# Mutating a minibinder against a DksA/TraR zinc finger protein

Target sequence: MKPLTSKQEKQLKTILQSLKAGLQKTLQQTSESAQPVHLDQQAFGRVSRGGALQQQSMAKASEAHIKKRLQMTIKALKRFEADEYGFCPGCDQSIGFPRLEARPETPLCIQCQSKAEQRR

Starting binder sequence: SKSVEELKIIFKDELSKAFDKYEKEILKSKLPKKELYKKYFNAGEIAYEDAFKKLITELPGKSEKDGLELFDFVDKIFYELEKKLYEAIEKKQ

This is the structural model for those sequences.
């Protein structure tokens, strides 16, 4: 894969900054939903202790997923600060603009990512 | 409600069907590789997000541990399928 151009790096950094802000906002909203305060006002009379625990568990799992994406986004921005963004830390090859355009917080090239998932 | 193991099978099957469709489209496409990467890495992200939306609807009645296990499983399957998608594009032309 070709290395990123300076224009592509600037574009991806801007996208990552926007993604970070959006994930932080979503995480704040998800934390508010994790408390048994209204996703649906008709549910007030239906909310039991079991129902409230289920909603809290659902929100916590969703929150953990969003936190994982936020952590990946923060790490990607730190790699920009280190002049390492766009290169796979597993093999030192370029990750490539098409993969990063679709998922700019991606930490590894496709092959190194696949190897990491096989070990899990 | 469905068990964790039943959900793993369901989400693997759903993601695999979506990505199999993408591979067939790639084989028939006349687009250059750069356009194929752009189109199908985006399609893969959409399929991934759709799987998470469905997974969230299945979390009621499950522990936080079970939910995290299901999210991790979907991640694992997605990255395996994304690699296959990449390889299909690389073999064209």
């Amino acid at each position: 894969m070709k290395p990123l151009t300076s224009k592509q790096e600037k574009q991806l950094k801007t996208i990552l900054q926007s993604l970070k802000a959006g994930l932080q906002k979503t995480l704040q909203q998800t934390s508010e939903s994790a408390q048994p305060v209204h996703l649906d006002q008709q549910a007030f009379g239906r909310v039991s202790r079991g129902g409230a625990l289920q909603q809290q568990s659902m929100a916590k799992a969703s929150e953990a997923h969003i936190k994982k994406r936020l952590q990946m986004t923060i790490k990607a921005l730190k790699r920009f600060e280190a002049d390492e963004y766009g290169f796979c830390p597993g093999c030192d090859q370029s990750i490539g603009f098409p993969r990063l355009e679709a998922r700019p917080e991606t930490p590894l090239c496709i092959q190194c990512q696949s190897k990491a998932e096989q070990r899990r | 409600s469905k068990s964790v193991e039943e959900l793993k099978i369901i989400f693997k099957d759903e993601l695999s069907k979506a990505f199999d469709k993408y591979e067939k489209e790639i084989l028939k496409s006349k687009l250059p590789k750069k356009e194929l990467y752009k189109k199908y890495f985006n399609a893969g992200e959409i399929a991934y997000e759709d799987a998470f939306k469905k997974l969230i609807t299945e979390l009621p009645g499950k522990s936080e541990k079970d939910g995290l296990e299901l999210f991790d499983f979907v991640d694992k399957i997605f990255y395996e399928l994304e690699k296959k998608l990449y390889e299909a594009i690389e073999k064209k032309q």

The target was a DksA/TraR C4-type zinc finger domain-containing protein from Oceanospirillales. Its site included a helical stretch from S57 to R69, a patch from P98 to E105, and residues from I110 to R120. The 93-residue binder met this arginine-rich surface mainly through its second and third helices. All structures and binding outcomes here were computed, and none came from an assay.

## E to P at position 49, F to L at position 78

This mutant seemed, in the prediction, to bind far less strongly than the starting design. Binder E49 and F78 had only grazed target R69 and R103, respectively, and the mutant could not be placed reliably. Proline may have disrupted the second helix, though its effect was not isolated.

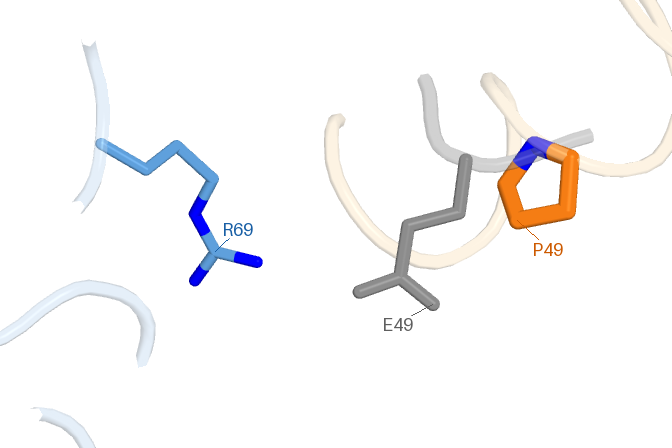
E to P at position 49, overlaid on the earlier pose, with the old side chain gray, the new one orange and target R69 blue. Throughout, dashed lines are the polar contacts of just the one model drawn; a bond that most other predictions lack is treated as absent in the text.

## F to W at position 41, E to D at position 64

Compared with the starting design, these mutations produced far looser predicted binding. Binder F41 had rested against target P98, R99 and I110, and binder E64 against target K60. No dependable complex emerged; tryptophan may have been too bulky, or aspartate too short.

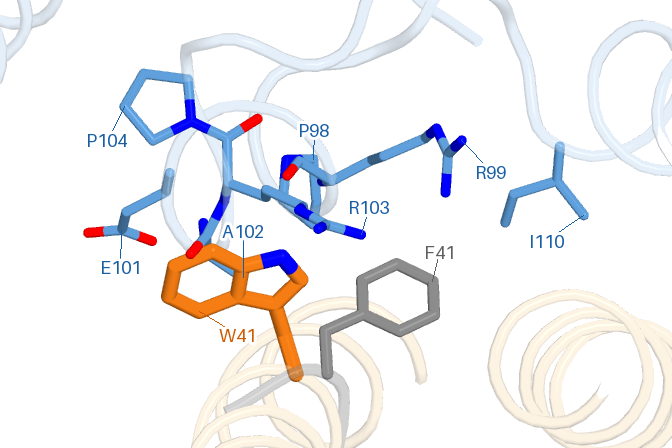
F to W at position 41, overlaid on the earlier pose, near target P98, R99 and I110.

## D to S at position 75, F to L at position 78

According to the prediction, this mutant bound far worse than the starting design. Its placement was uncertain, but neutral serine could not have kept the salt bridge from binder D75 to target K68. Losing the ring near target R103 may also have mattered.

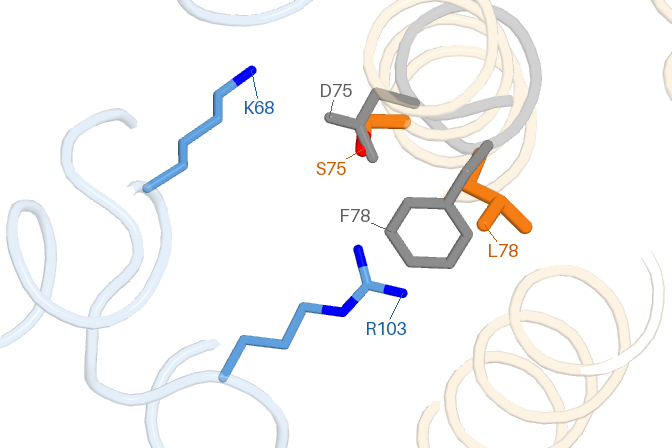
D to S at position 75 and F to L at position 78, with target K68 and R103.

## Y to H at position 37, D to E at position 75

These mutations greatly improved predicted binding over the starting design and were carried forward. Binder H37 kept tyrosine's contact with target P98 but not M1. Binder E75 bridged to target R120 as well as K68, and binder K83 gained a hydrogen bond to target S114. Glutamate's extra reach plausibly outweighed repulsion from nearby target E117, though histidine may have contributed.

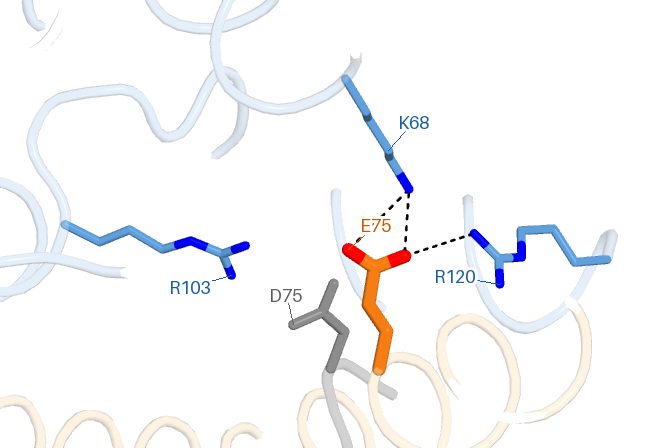
D to E at position 75, with target K68, R103 and R120.

## E to K at position 64, F to E at position 78

In this binder, the pair sharply reduced predicted binding relative to the best design so far. No reliable arrangement was found. Binder E64 had lain against target K60, so lysine may have brought repulsion, while glutamate removed the ring beside target R103.

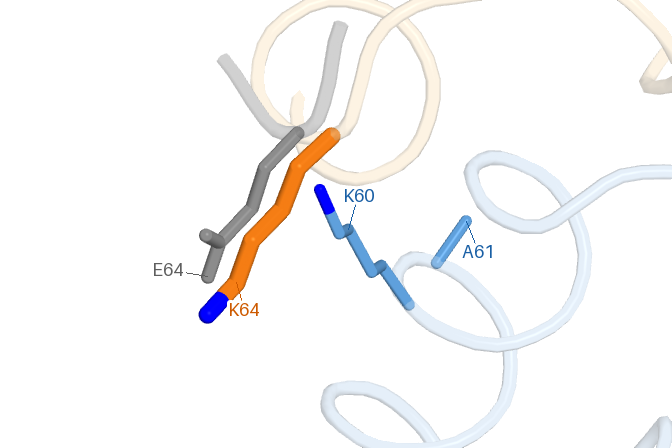
E to K at position 64, with target K60 and A61.

## K to L at position 38, F to W at position 71

Here the effect was a predicted affinity far below that of the best design so far. Binder K38 had brushed target P98 and E101, while binder F71 had packed against target A61, S62 and H65. Tryptophan may have crowded that helix, but the modelled complex was too uncertain to tell.

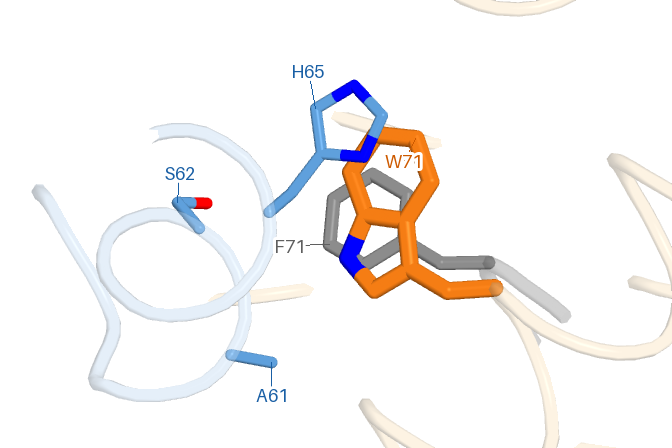
F to W at position 71, overlaid on the earlier pose, with target A61, S62 and H65.

## E to D at position 75, Y to D at position 79

As modelled, this mutant seemed to bind far less strongly than the best design so far. It had no trustworthy placement. Shortening binder E75 probably sacrificed the bridge to target R120. Binder Y79 had hydrogen-bonded to target R103 and covered Q113 and E117, where aspartate would face a like charge.

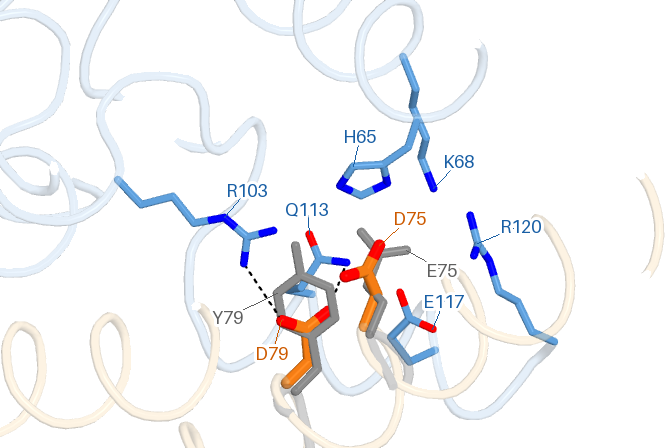
Y to D at position 79 and E to D at position 75, near target K68, E117 and R120.

## E to I at position 49, Y to V at position 86

Compared with the best design so far, these mutations gave far looser computed binding. Binder position 49 went from marginal contact to nothing persistent. Binder V86 kept target I110 but lost tyrosine's contact with target M1. Both new residues were beta-branched, which may have strained their helices.

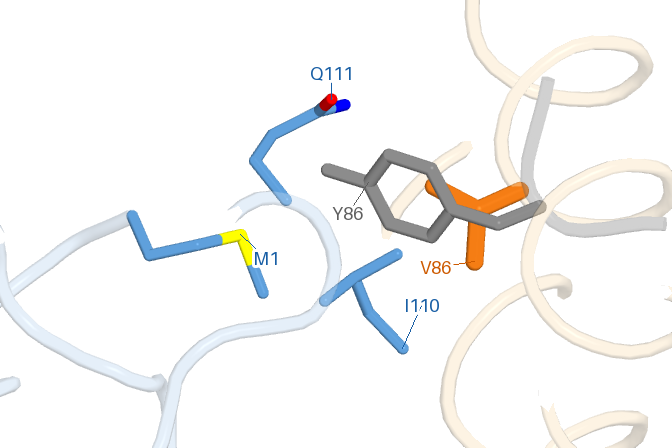
Y to V at position 86, with target M1, I110 and Q111.

## L to N at position 59, F to T at position 71

The prediction had this mutant binding worse than the best design so far. Binder position 59 lost its packing against target A59, and binder T71 only skimmed the helix that phenylalanine had covered. New contacts, including binder Y48 against target H65, apparently did not compensate.

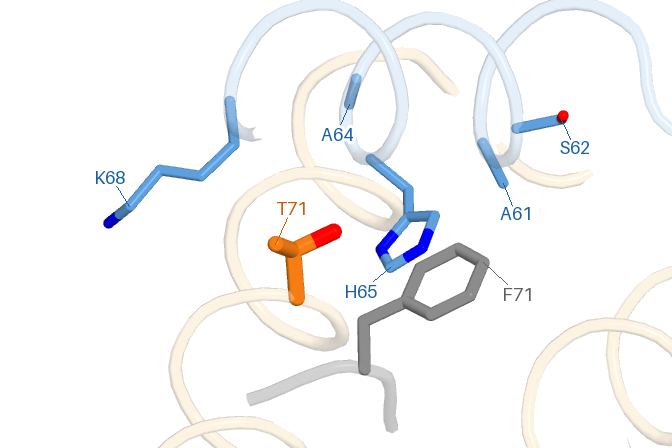
F to T at position 71, near target A61, S62 and H65.

## F to T at position 52, P to K at position 60

These mutations improved predicted binding over the best design so far, and both were kept. Binder T52 touched target H65 more lightly than phenylalanine had, while binder K60, in a loop, just reached target Q54. These light contacts explained little, but a new salt bridge from binder E49 to target R69 may have helped.

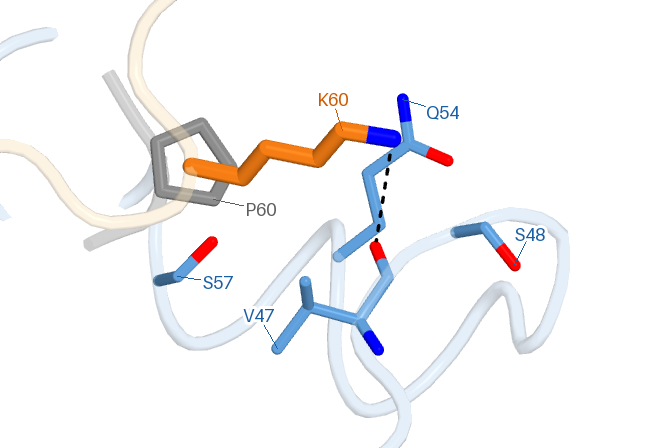
P to K at position 60, with target V47, S48, Q54 and S57.

## T to Y at position 57, K to V at position 83

In this binder, the pair left predicted binding about level with the best design so far and was not kept. Neither residue at binder position 57 held a lasting contact. Binder V83 still packed against target I110 and S114, suggesting that lysine's hydrogen bond to S114 was dispensable.

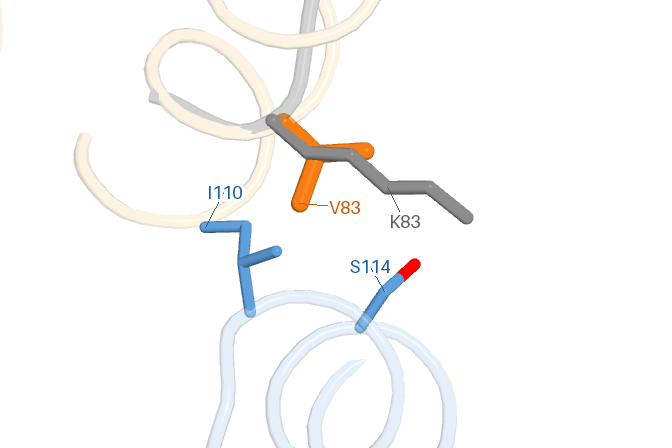
K to V at position 83, with target I110 and S114.

## Y to L at position 79, Y to Q at position 86

Here the result was a far lower predicted affinity than in the best design so far. Binder L79 still met target Q113 and E117, and binder Q86 still met target I110. However, binder D72 and E75 lost polar links to target R120, as did binder K76 to the backbone of target E117. One or both tyrosines may have supported that network indirectly.

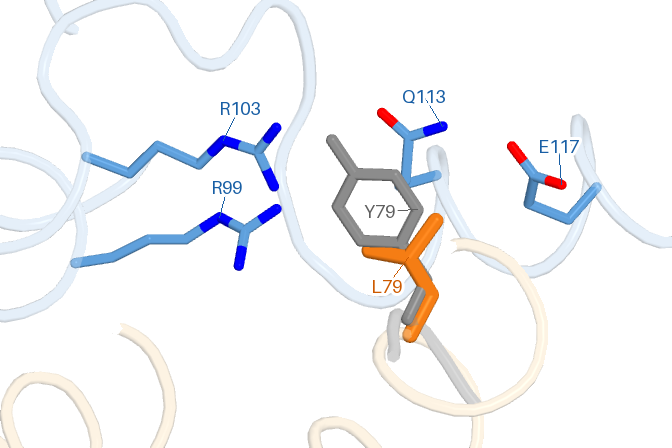
Y to L at position 79, near target Q113 and E117.

## K to S at position 38, N to K at position 42

This mutant appeared, in the prediction, to bind more strongly than the best design so far, and replaced it. Both old residues had made only glancing contacts. Now binder S38 hydrogen-bonded to target E101, while binder K42 formed a salt bridge with it and packed against target A102. The pair seemed well placed to share that carboxylate.

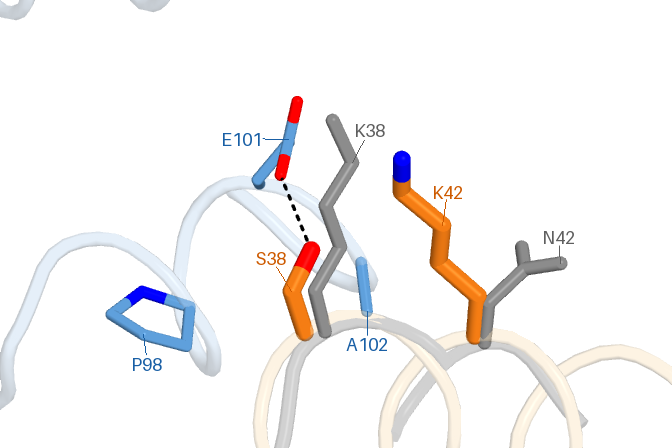
N to K at position 42 and K to S at position 38, with target P98, E101 and A102.

## L to I at position 59, D to N at position 72

Compared with the best design so far, these mutations produced roughly equivalent predicted binding and were not adopted. Binder I59, like leucine, stayed at the fringe of target A61 and S62. Binder N72 lost aspartate's backbone hydrogen bond with target R120, apparently at little cost.

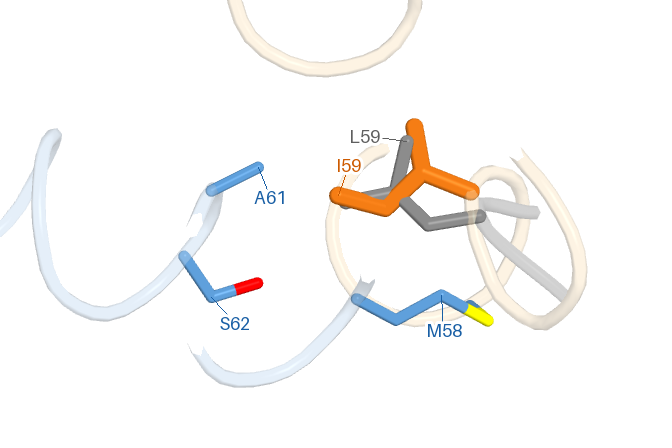
L to I at position 59, with target M58, A61 and S62.

## F to Y at position 71, K to R at position 83

According to the prediction, this mutant bound much like the best design so far, which stayed unchanged. Binder Y71 preserved the ring's packing and added a hydrogen bond to target S62, while binder R83 reproduced lysine's contacts. Binder K76 lost its bond to the backbone of target E117, perhaps offsetting any gain.

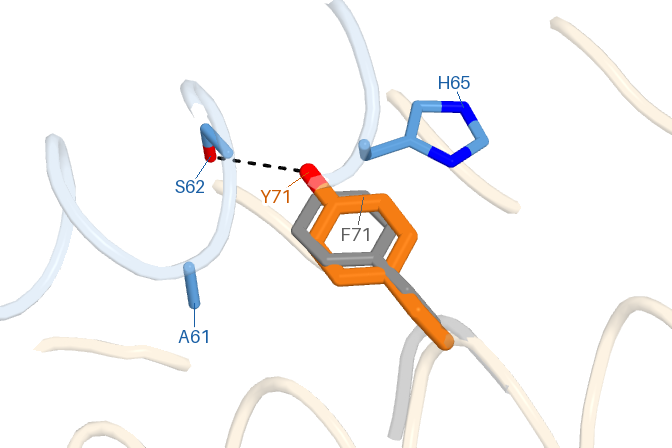
F to Y at position 71, with target A61, S62 and H65.

## K to L at position 42, L to W at position 68

These mutations greatly weakened predicted binding relative to the best design so far. Target E101 lost both its salt bridge to binder K42 and its hydrogen bond to binder S38, a likely cause. Binder W68 pressed more closely on target A64 than leucine had, but its separate effect was unknown.

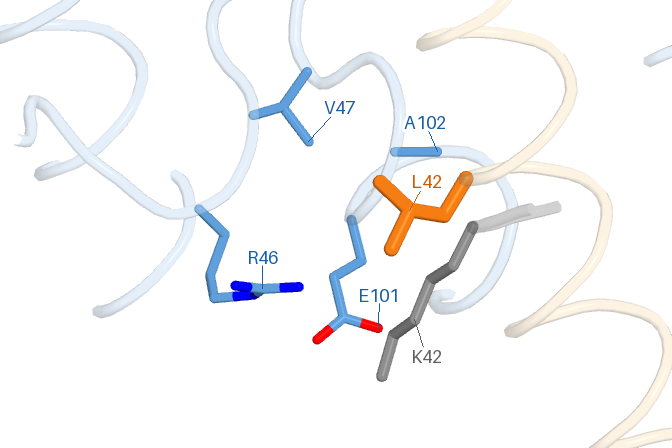
K to L at position 42, near target E101 and A102.

## L to Y at position 59, Y to R at position 79

In this binder, the pair reduced computed binding to far below the best design so far. Binder Y59 made fuller contact with target M58. Binder R79 retained packing against target Q113 and E117 but brought positive charge near target R99 and R103, probably causing repulsion.

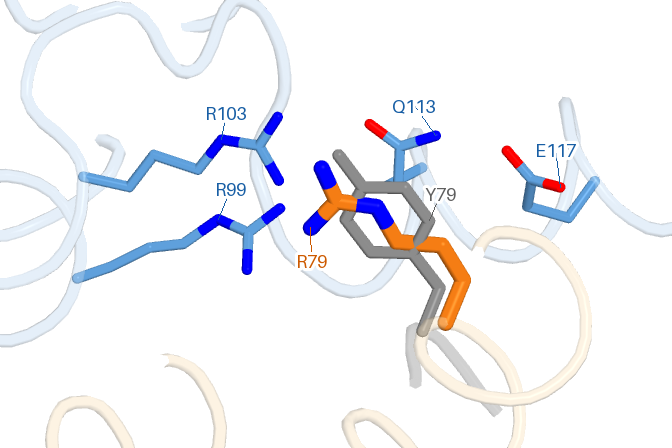
Y to R at position 79, with target R99, R103, Q113 and E117.

## F to E at position 41, Y to D at position 86

Here predicted affinity fell steeply from the best design so far. Binder F41 had covered target P98 and R99, and binder Y86 had covered target I110. No convincing complex was obtained, perhaps because carboxylates are costly to bury against proline and isoleucine.

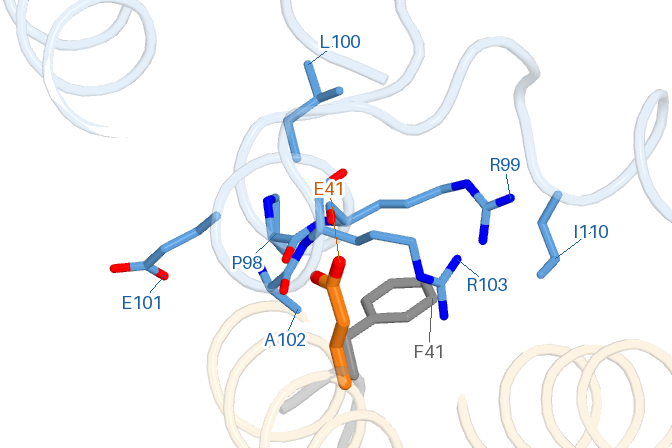
F to E at position 41, overlaid on the earlier pose, near target P98, R99 and I110.

## L to F at position 59, E to R at position 82

As modelled, this mutant seemed to bind far less strongly than the best design so far. Binder F59 only brushed target M58. Binder R82 gave up glutamate's salt bridges to target R99 and R103 and, in a shifted pose, lay against target A102 near the like charge of R69. Binder S38 and F41 also lost their former partners. Charge reversal plausibly drove the rearrangement.

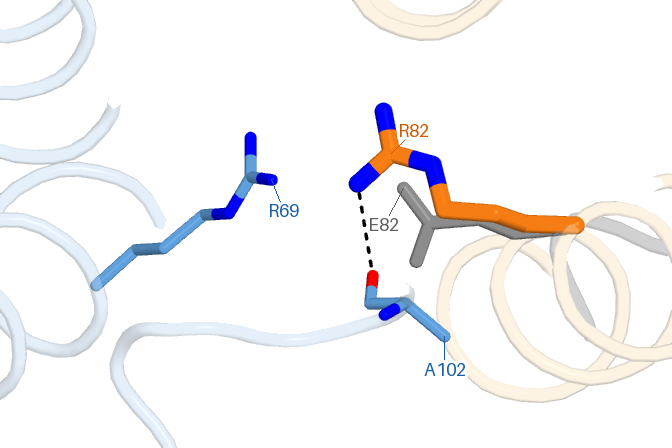
E to R at position 82, with the old binder overlaid on the new pose, beside target R69 and A102.

## The final design

The best design overall was predicted to bind far better than the start, with a confidently modelled interface. It combined Y to H at position 37, K to S at position 38, N to K at position 42, F to T at position 52, P to K at position 60 and D to E at position 75.

Final binder sequence: SKSVEELKIIFKDELSKAFDKYEKEILKSKLPKKELHSKYFKAGEIAYEDATKKLITELKGKSEKDGLELFDFVEKIFYELEKKLYEAIEKKQ

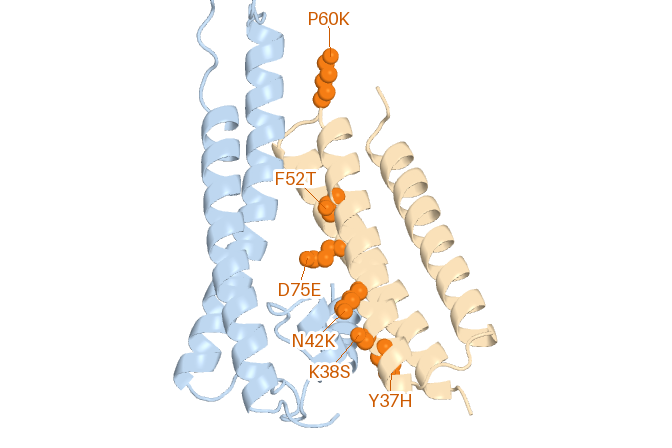
The final complex, with the target pale blue, the binder pale orange and side chains differing from the start as orange spheres.

## What this target wants from a binder

Because mutations came in pairs, preferences at single positions remained inferences. The predictions favored acidic binder residues facing the target's basic ones: E45 at R103, E49 at R69, E75 at K68 and R120, and E82 at R99 and R103. Target E101 called for a donor and a positive charge, supplied by binder S38 and K42.

They also favored aromatic packing: binder F41 on target P98 and R99, phenylalanine or tyrosine at binder position 71 on target A61, S62 and H65, binder F78 on target R103, binder Y79 on target Q113 and E117, and binder Y86 on target I110. Binder position 83 tolerated valine or arginine.

In the binder, the predictions argued against positive charge at position 79 or 82, nonaromatic replacements for those rings, tryptophan at position 41 or 71, and proline at helical position 49.